Varying a minibinder against a Leptospira DUF3168 protein

The target is a DUF3168 domain-containing protein from Leptospira, possibly just one domain of it: MKFEDIESVINKMILEVLKPEPPIPMILADQIVSSPVYPYGTYKVLELTQDSSKNASKWIQRIDSESFKEISRRNQKTIISISFLHDSSIATCWDFCERAMDWFDSLEGLIECEKFGVTPDVVSVSVQDKTVLTDAGVYDYKAGFDLLFKSRKYSEKQGESTASAPTVEFQEEA

The starting design is a 67-residue minibinder: SSAPEMEREVQELIRLMRRRHPELSSILDHFARITEAAAARVPDPRARAALKLQRYKSGKEALEANQ

Predicted complex (target, then binder):
């Protein structure tokens, strides 16, 4: 899964979930930059898991009478952490989390994410309070959740043979 | 509306959406799984049926807006 696909999904999400209110800034977490004006959100890639090449779905596709290609599909799972921050209201942070989770499991959200090759999965997702007391003695109200982005990666390996390419059964994992 | 009436309406929406959009079968399967998981957490049968109906009505509206 490319980072720009993650950015595109996050940008689409924030454009939609706060309507009719204007969107808020969504920035990559843990950057050495000035924080936006409250409220704002952050996102972070926590983990990428990919099927091994031994467990990939593979099949042969004939190109012509003397050549073929091997197609390999790997499933990828990426854990994304989304948080919202506010200077005076934990309830606002919580509300934004619920709106975001609702969008990711809505049919509209699923269709939009598919345009970037992403299938979000929010089953068994929970919101956690991440509020901290800053060095200045004021609260930095924060709430967030982690969700799974599923994607598929295809690769091809082309070959030629002086004999006919072998016939194989097609198998595609759901 | 009663729970059985809302459940019948849900099934009709599902049938219509799958017929109108066969290319979205995989997305609709995933949406249905999420919807059933959310509904399973609601013990009251009327509230459970209402939750499903609202989700499928909103989904149909989103599909129509994507013309």
């Amino acid at each position: 899964m490319k980072f720009e696909d993650i950015e595109s999904v996050i940008n689409k999400m924030i454009l939609e979930v706060l309507k009719p209110e204007p969107p808020i800034p969504m920035i990559l977490a843990d950057q050495i930059v000035s924080s936006p004006v409250y409220p704002y959100g952050t996102y972070k890639v926590l983990e990428l898991t990919q099927d091994s090449s031994k467990n990939a779905s593979k099949w042969i596709q004939r190109i012509d009478s003397e050549s073929f290609k091997e197609i390999s599909r790997r499933n990828q799972k990426t854990i994304i952490s989304i948080s919202f921050l506010h200077d005076s209201s934990i309830a606002t942070c919580w509300d934004f989390c619920e709106r975001a989770m609702d969008w990711f499991d809505s049919l509209e959200g699923l269709i939009e994410c598919e345009k970037f090759g992403v299938t979000p999965d929010v089953v068994s997702v929970s919101v956690q309070d991440k509020t901290v007391l800053t060095d200045a003695g004021v609260y930095d109200y924060k709430a967030g959740f982690d969700l799974l982005f599923k994607s598929r990666k295809y690769s091809e390996k082309q070959g030629e043979s002086t004999a006919s390419a072998p016939t194989v059964e097609f198998q595609e994992e759901a | 509306s009663s729970a059985p009436e809302m459940e019948r309406e849900v099934q009709e929406l599902i049938r219509l959406m799958r017929r109108r959009h066969p290319e979205l079968s995989s997305i609709l399967d995933h949406f249905a799984r999420i919807t059933e998981a959310a509904a399973a957490r609601v013990p009251d049968p009327r509230a459970r049926a209402a939750l499903k109906l609202q989700r499928y009505k909103s989904g149909k509206e989103a599909l129509e807006a994507n013309q």

The site centers on a helical stretch of the target, where Leu107, Leu110 and Ile111 form a hydrophobic patch edged by acidic residues, with a strand alongside. From the binder's second helix, Ile27, Leu28 and Phe31 cover the patch while His30 reaches the strand. From its third helix, Leu63 rests on the target's Leu107 and Arg55 pairs with the target's Asp105. All structures and binding changes here are computed, not measured. Each variant is built on the current lead, the best design so far, and compared with it.

The first variant carries His30→Leu, and it ranks better than the start. Histidine lies against the target's Leu110 and Thr119 and hydrogen bonds to the backbone of Pro120, whereas leucine keeps only the Leu110 contact. A nonpolar side chain may suit the edge of the patch better, since a hydrogen bond does not always repay the cost of taking a polar group out of water. This variant becomes the current lead.

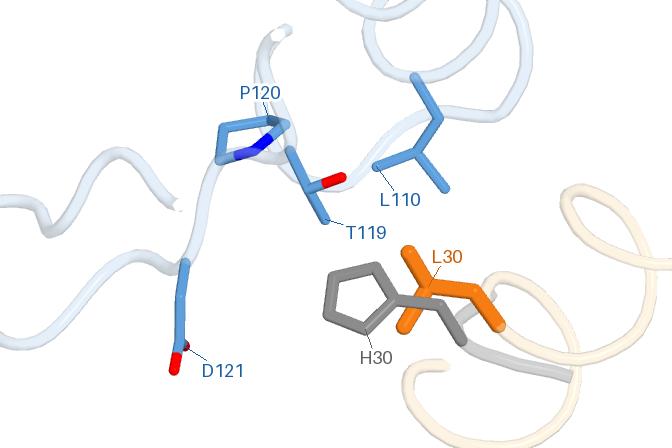
His30→Leu, with the old side chain in gray, the new one in orange, and the target's Leu110, Thr119, Pro120 and Asp121 in blue. Each close-up shows one of several predicted models, with close polar atoms joined by dashes; the text counts only contacts that most of the models share.

Next, Met17→Tyr in the first helix is paired with Ile27→Phe in the second, and the predicted effect is strongly negative. In the current lead, Met17 only grazes the target's Leu107, while Ile27 sits against its Ile111 and Glu114. The variant cannot be placed reliably on the target, so its contacts are unknown. The rings may crowd the interface or disturb the binder's fold, but neither mutation can be blamed alone. Both are dropped.

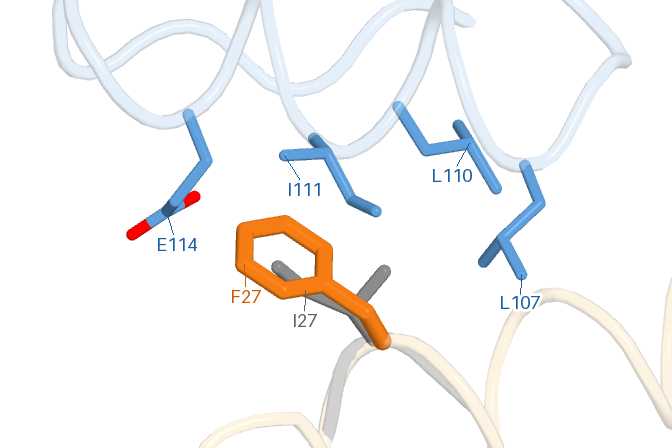
Ile27→Phe, with the variant laid onto the earlier design's pose beside the target's Leu107, Leu110, Ile111 and Glu114.

Phe31→Ile, in the second helix, scores far below the current lead. The phenylalanine ring spans the target's Ser106, Leu107 and Leu110, and with isoleucine no dependable bound arrangement emerges. Hydrophobicity alone seems insufficient here, perhaps because a shorter, branched side chain cannot cover the same surface. Phe31 stays.

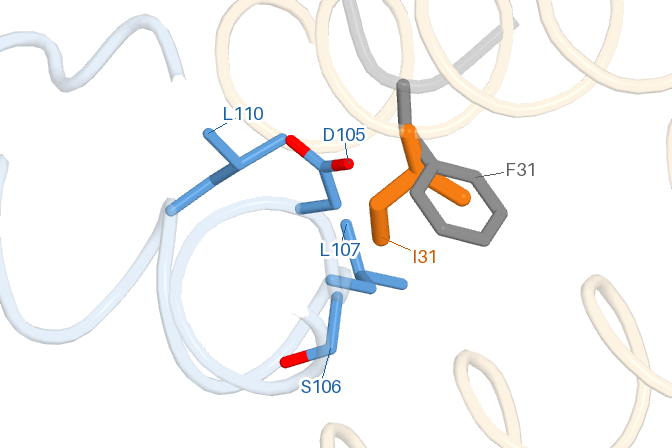
Phe31→Ile superimposed on the earlier design's pose, near the target's Asp105, Ser106, Leu107 and Leu110.

At the same position, Phe31→Gln is predicted to be strongly deleterious. Again the binder's placement is too uncertain to read contacts from. Glutamine has reasonable reach, but it would put a polar amide against the target's leucines, probably a poor substitute for a broad nonpolar ring. The current lead is unchanged.

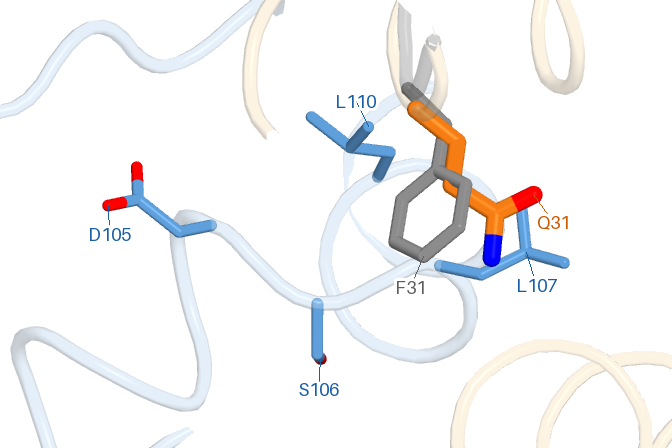
Phe31→Gln laid onto the earlier design's pose, with the target's Ser106, Leu107 and Leu110.

One helical turn along, Ile34→Arg comes out ahead in the prediction. Isoleucine touches the target's Asp105 and Leu110. Arginine reaches instead to the strand, where it hydrogen bonds to the backbone of Pro120 and lies along Asp121, forming a salt bridge with it. Its length and positive charge appear well matched to this acidic border of the site. Arg34 joins Leu30 in the current lead.

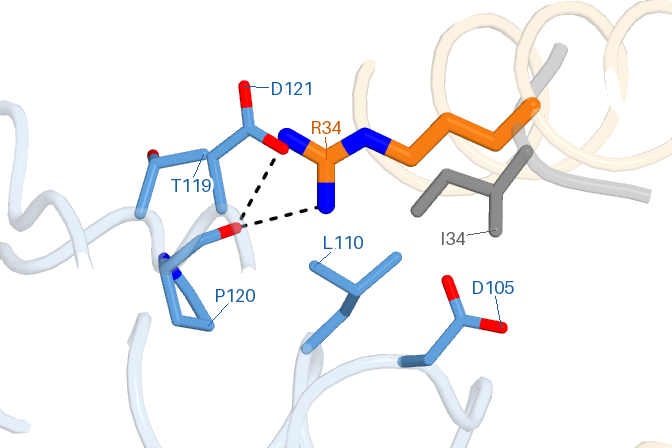
Ile34→Arg among the target's Asp105, Leu110, Thr119, Pro120 and Asp121.

Val10→Leu, in the first helix, is predicted to be neutral. Neither side chain makes lasting contact with the target, and the binder presumably absorbs the extra carbon without altering its binding face. The mutation is not carried forward.

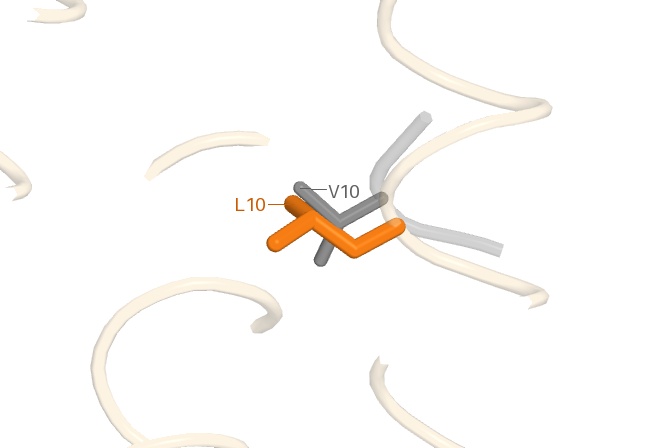
Val10→Leu, with no target residue near enough to draw.

With Arg55→Tyr, in the third helix, the design ranks far worse. Arginine forms a salt bridge with the target's Asp105, while tyrosine finds no consistent partner on the target. Losing the positive charge near that aspartate is a plausible cause, though the rigid ring may also fit poorly. Arg55 is retained.

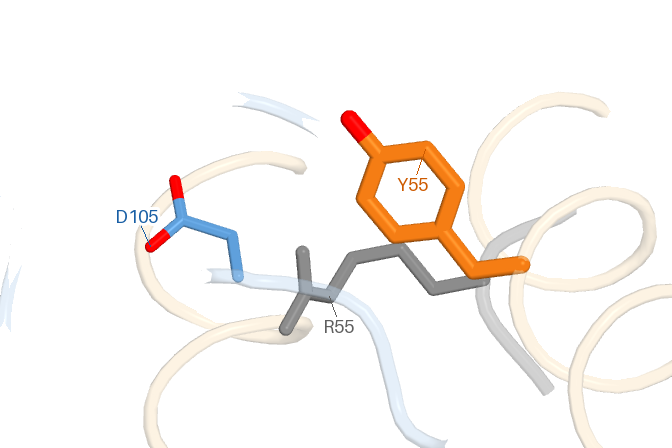
Arg55→Tyr beside the target's Asp105.

Back in the first helix, Leu16→Glu scores about level with the current lead. Trading a hydrophobic side chain for a charged one is a big chemical change, but neither residue engages the target in any sustained way, which may be why it matters so little. The current lead keeps Leu16.

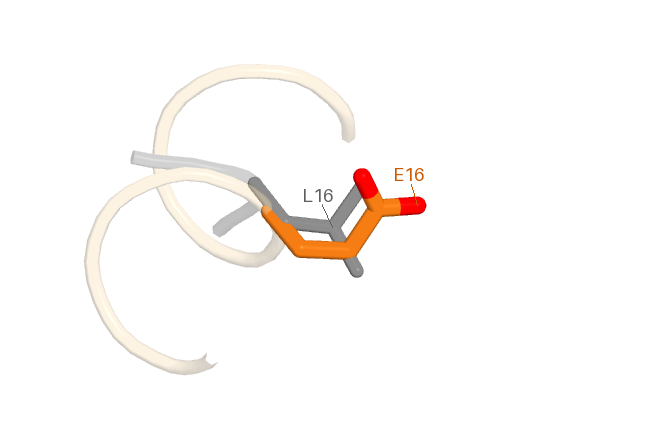
The binder's Leu16→Glu mutation, too far from the target for any of its residues to appear.

Phe31→Val comes out far behind in the prediction. Where phenylalanine covers the target's Ser106, Leu107 and Leu110, valine reaches only Leu107. The salt bridge between the binder's Arg34 and the target's Asp121 also disappears. Together with the isoleucine and glutamine results, this suggests that the large ring both fills the patch and helps seat the second helix. Valine is rejected.

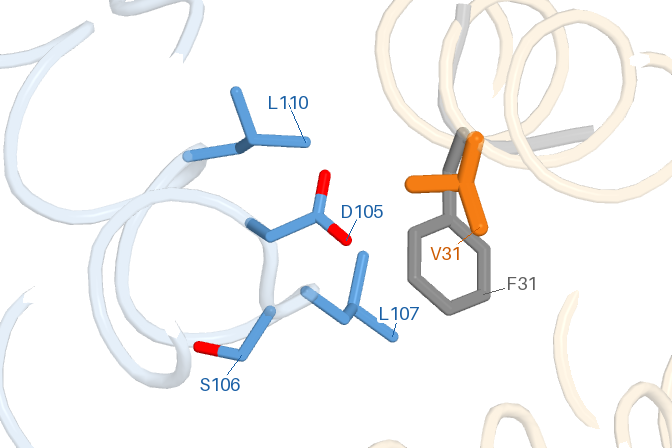
Phe31→Val facing the target's Asp105, Ser106, Leu107 and Leu110.

For Leu63→Met, in the third helix, the predicted effect is negligible. Leucine contacts the target's Leu107 and Ile111, and methionine holds on to Leu107 alone. A flexible hydrophobic side chain of similar size seems an adequate substitute, but it offers no advantage, so Leu63 remains.

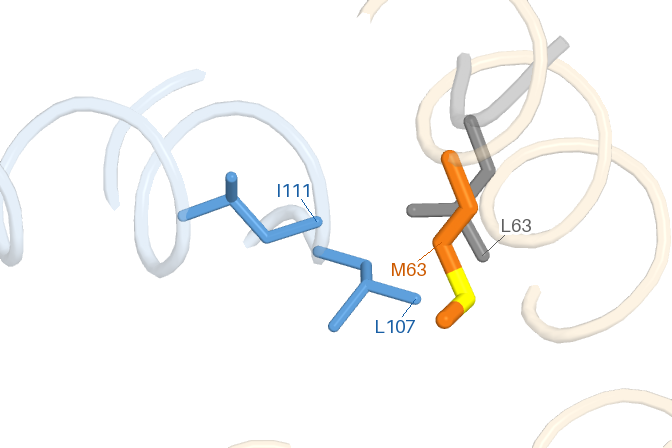
Leu63→Met next to the target's Leu107 and Ile111.

Gly59→Leu and Leu63→Phe, made together in the third helix, score far below the current lead. Beforehand, Gly59 just brushes the target's Leu107, and Leu63 rests on Leu107 and Ile111. Afterward, the prediction gives no trustworthy complex. Added bulk on successive turns may hold the helix away from the patch, although the share due to each mutation is unknown. Neither is kept.

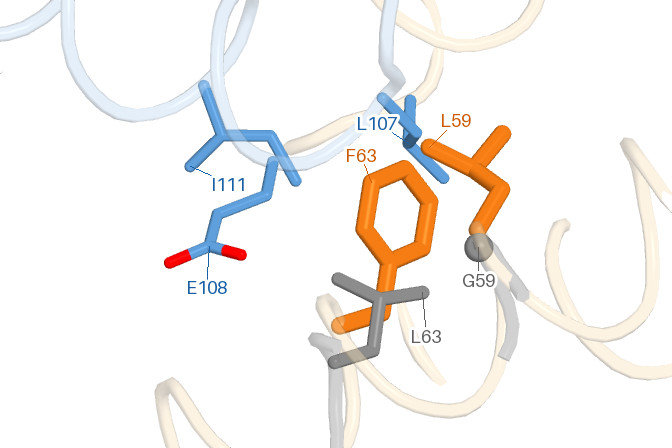
Gly59→Leu and Leu63→Phe overlaid on the earlier design's pose, with the target's Leu107, Glu108 and Ile111.

Near the binder's C terminus, Ala62→Tyr and Asn66→Tyr are made together, and the predicted effect is positive. Alanine touches only the target's Glu108, whereas Tyr62 extends across Glu108, Ile111 and Glu112 and hydrogen bonds to Glu112. Asn66 makes glancing contact with Glu112, and Tyr66 has no persistent target contact. The binder's Leu63 also loses touch with Ile111. The contacts point toward Tyr62, whose ring and hydroxyl suit a mixed nonpolar and acidic surface, but this variant does not separate the two mutations. Both enter the current lead.

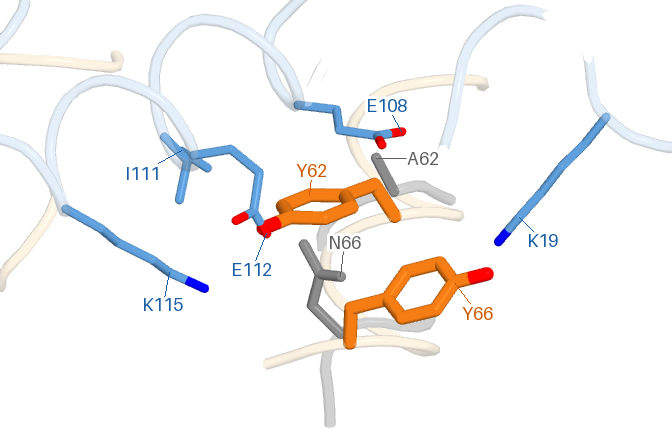
Ala62→Tyr and Asn66→Tyr with the target's Lys19, Glu108, Ile111, Glu112 and Lys115.

Tyr62→Arg ranks much worse. Arginine stays against the target's Glu108 and forms a salt bridge with it, but gives up the contacts with Ile111 and Glu112, including the hydrogen bond. The binder's Leu24 settles against Ile111 without making up the loss. This single mutation shows that position 62 matters in its own right, and suggests that a complementary charge is worth less here than tyrosine's broader fit. Tyr62 stays.

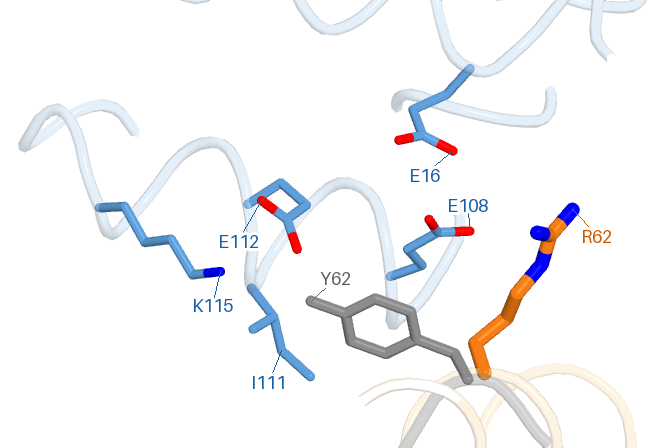
Tyr62→Arg surrounded by the target's Glu16, Glu108, Ile111, Glu112 and Lys115.

Combining Leu24→Phe, in a binder loop, with Tyr62→Asn is predicted to be neutral. Leu24 hardly reaches the target's Ile111, while phenylalanine lies against it. Asn62 touches the target's Glu108 and hydrogen bonds to its backbone, but leaves Ile111 and Glu112, and the binder's Tyr66 picks up a hydrogen bond to Glu112. Elsewhere, Arg34 loses its salt bridge to the target's Asp121, and Arg55 its hydrogen bond to the backbone of Asp105. Phe24 and Tyr66 may be sharing the work of Tyr62, though neither mutation is tested alone. The pair is not adopted.

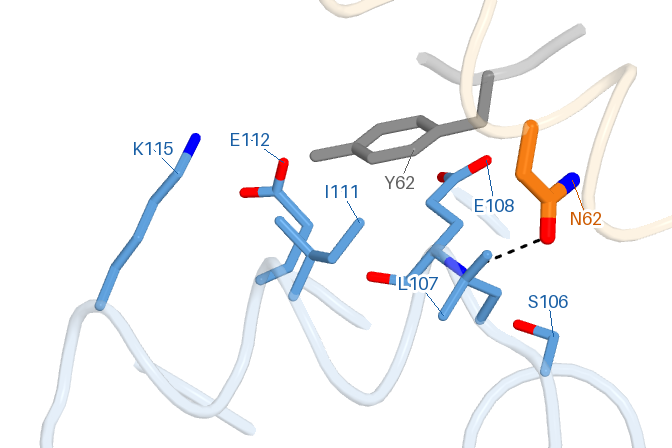
Tyr62→Asn with target residues including Leu107, Glu108, Ile111 and Glu112.

Arg55→Lys ranks about the same as the current lead. Arginine makes both a salt bridge and a backbone hydrogen bond with the target's Asp105, which lysine only skims. The contacts alone therefore do not explain why lysine is tolerated when tyrosine is not. A flexible, positively charged side chain near the aspartate may be enough, even without close pairing. Arg55 is left in place.

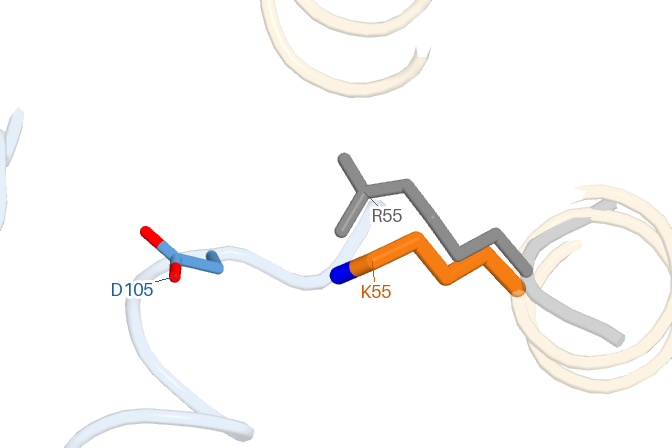
Arg55→Lys alongside the target's Asp105.

The best design overall carries His30→Leu, Ile34→Arg, Ala62→Tyr and Asn66→Tyr. It ranks far better than the start, and its interface is predicted with confidence.

Its sequence is: SSAPEMEREVQELIRLMRRRHPELSSILDLFARRTEAAAARVPDPRARAALKLQRYKSGKEYLEAYQ

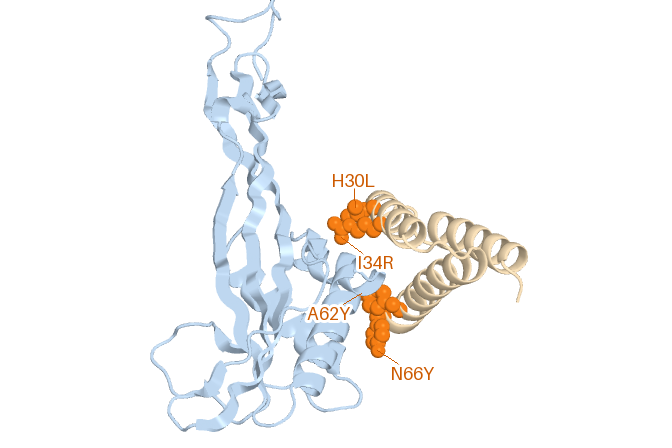
The whole final complex, with the target in pale blue, the binder in pale orange, and side chains that differ from the start as orange spheres.

The predictions favor a binder that covers the target's Leu107, Leu110 and Ile111 with well-fitted hydrophobic side chains, supplied here by Ile27, Leu28, Phe31 and Leu63. Position 31 appears to need its large aromatic ring, since isoleucine, valine and glutamine all fall far behind. Position 63 accepts leucine or methionine, and position 30 prefers leucine to histidine. Extra bulk near the patch is risky, judging by the paired mutations at 17 and 27 and at 59 and 63.

Around the patch, the predictions favor side chains matched to the target's acidic rim: arginine at binder position 34 to reach Pro120 and Asp121, arginine or lysine at 55 near Asp105, and tyrosine at 62 across Glu108, Ile111 and Glu112. Asparagine at 62 holds level when accompanied by Phe24, and the separate value of Tyr66 is unresolved. Tyrosine at 55 and arginine at 62 are best avoided, while the mutations tried at 10 and 16, away from the interface, leave predicted binding about where it is.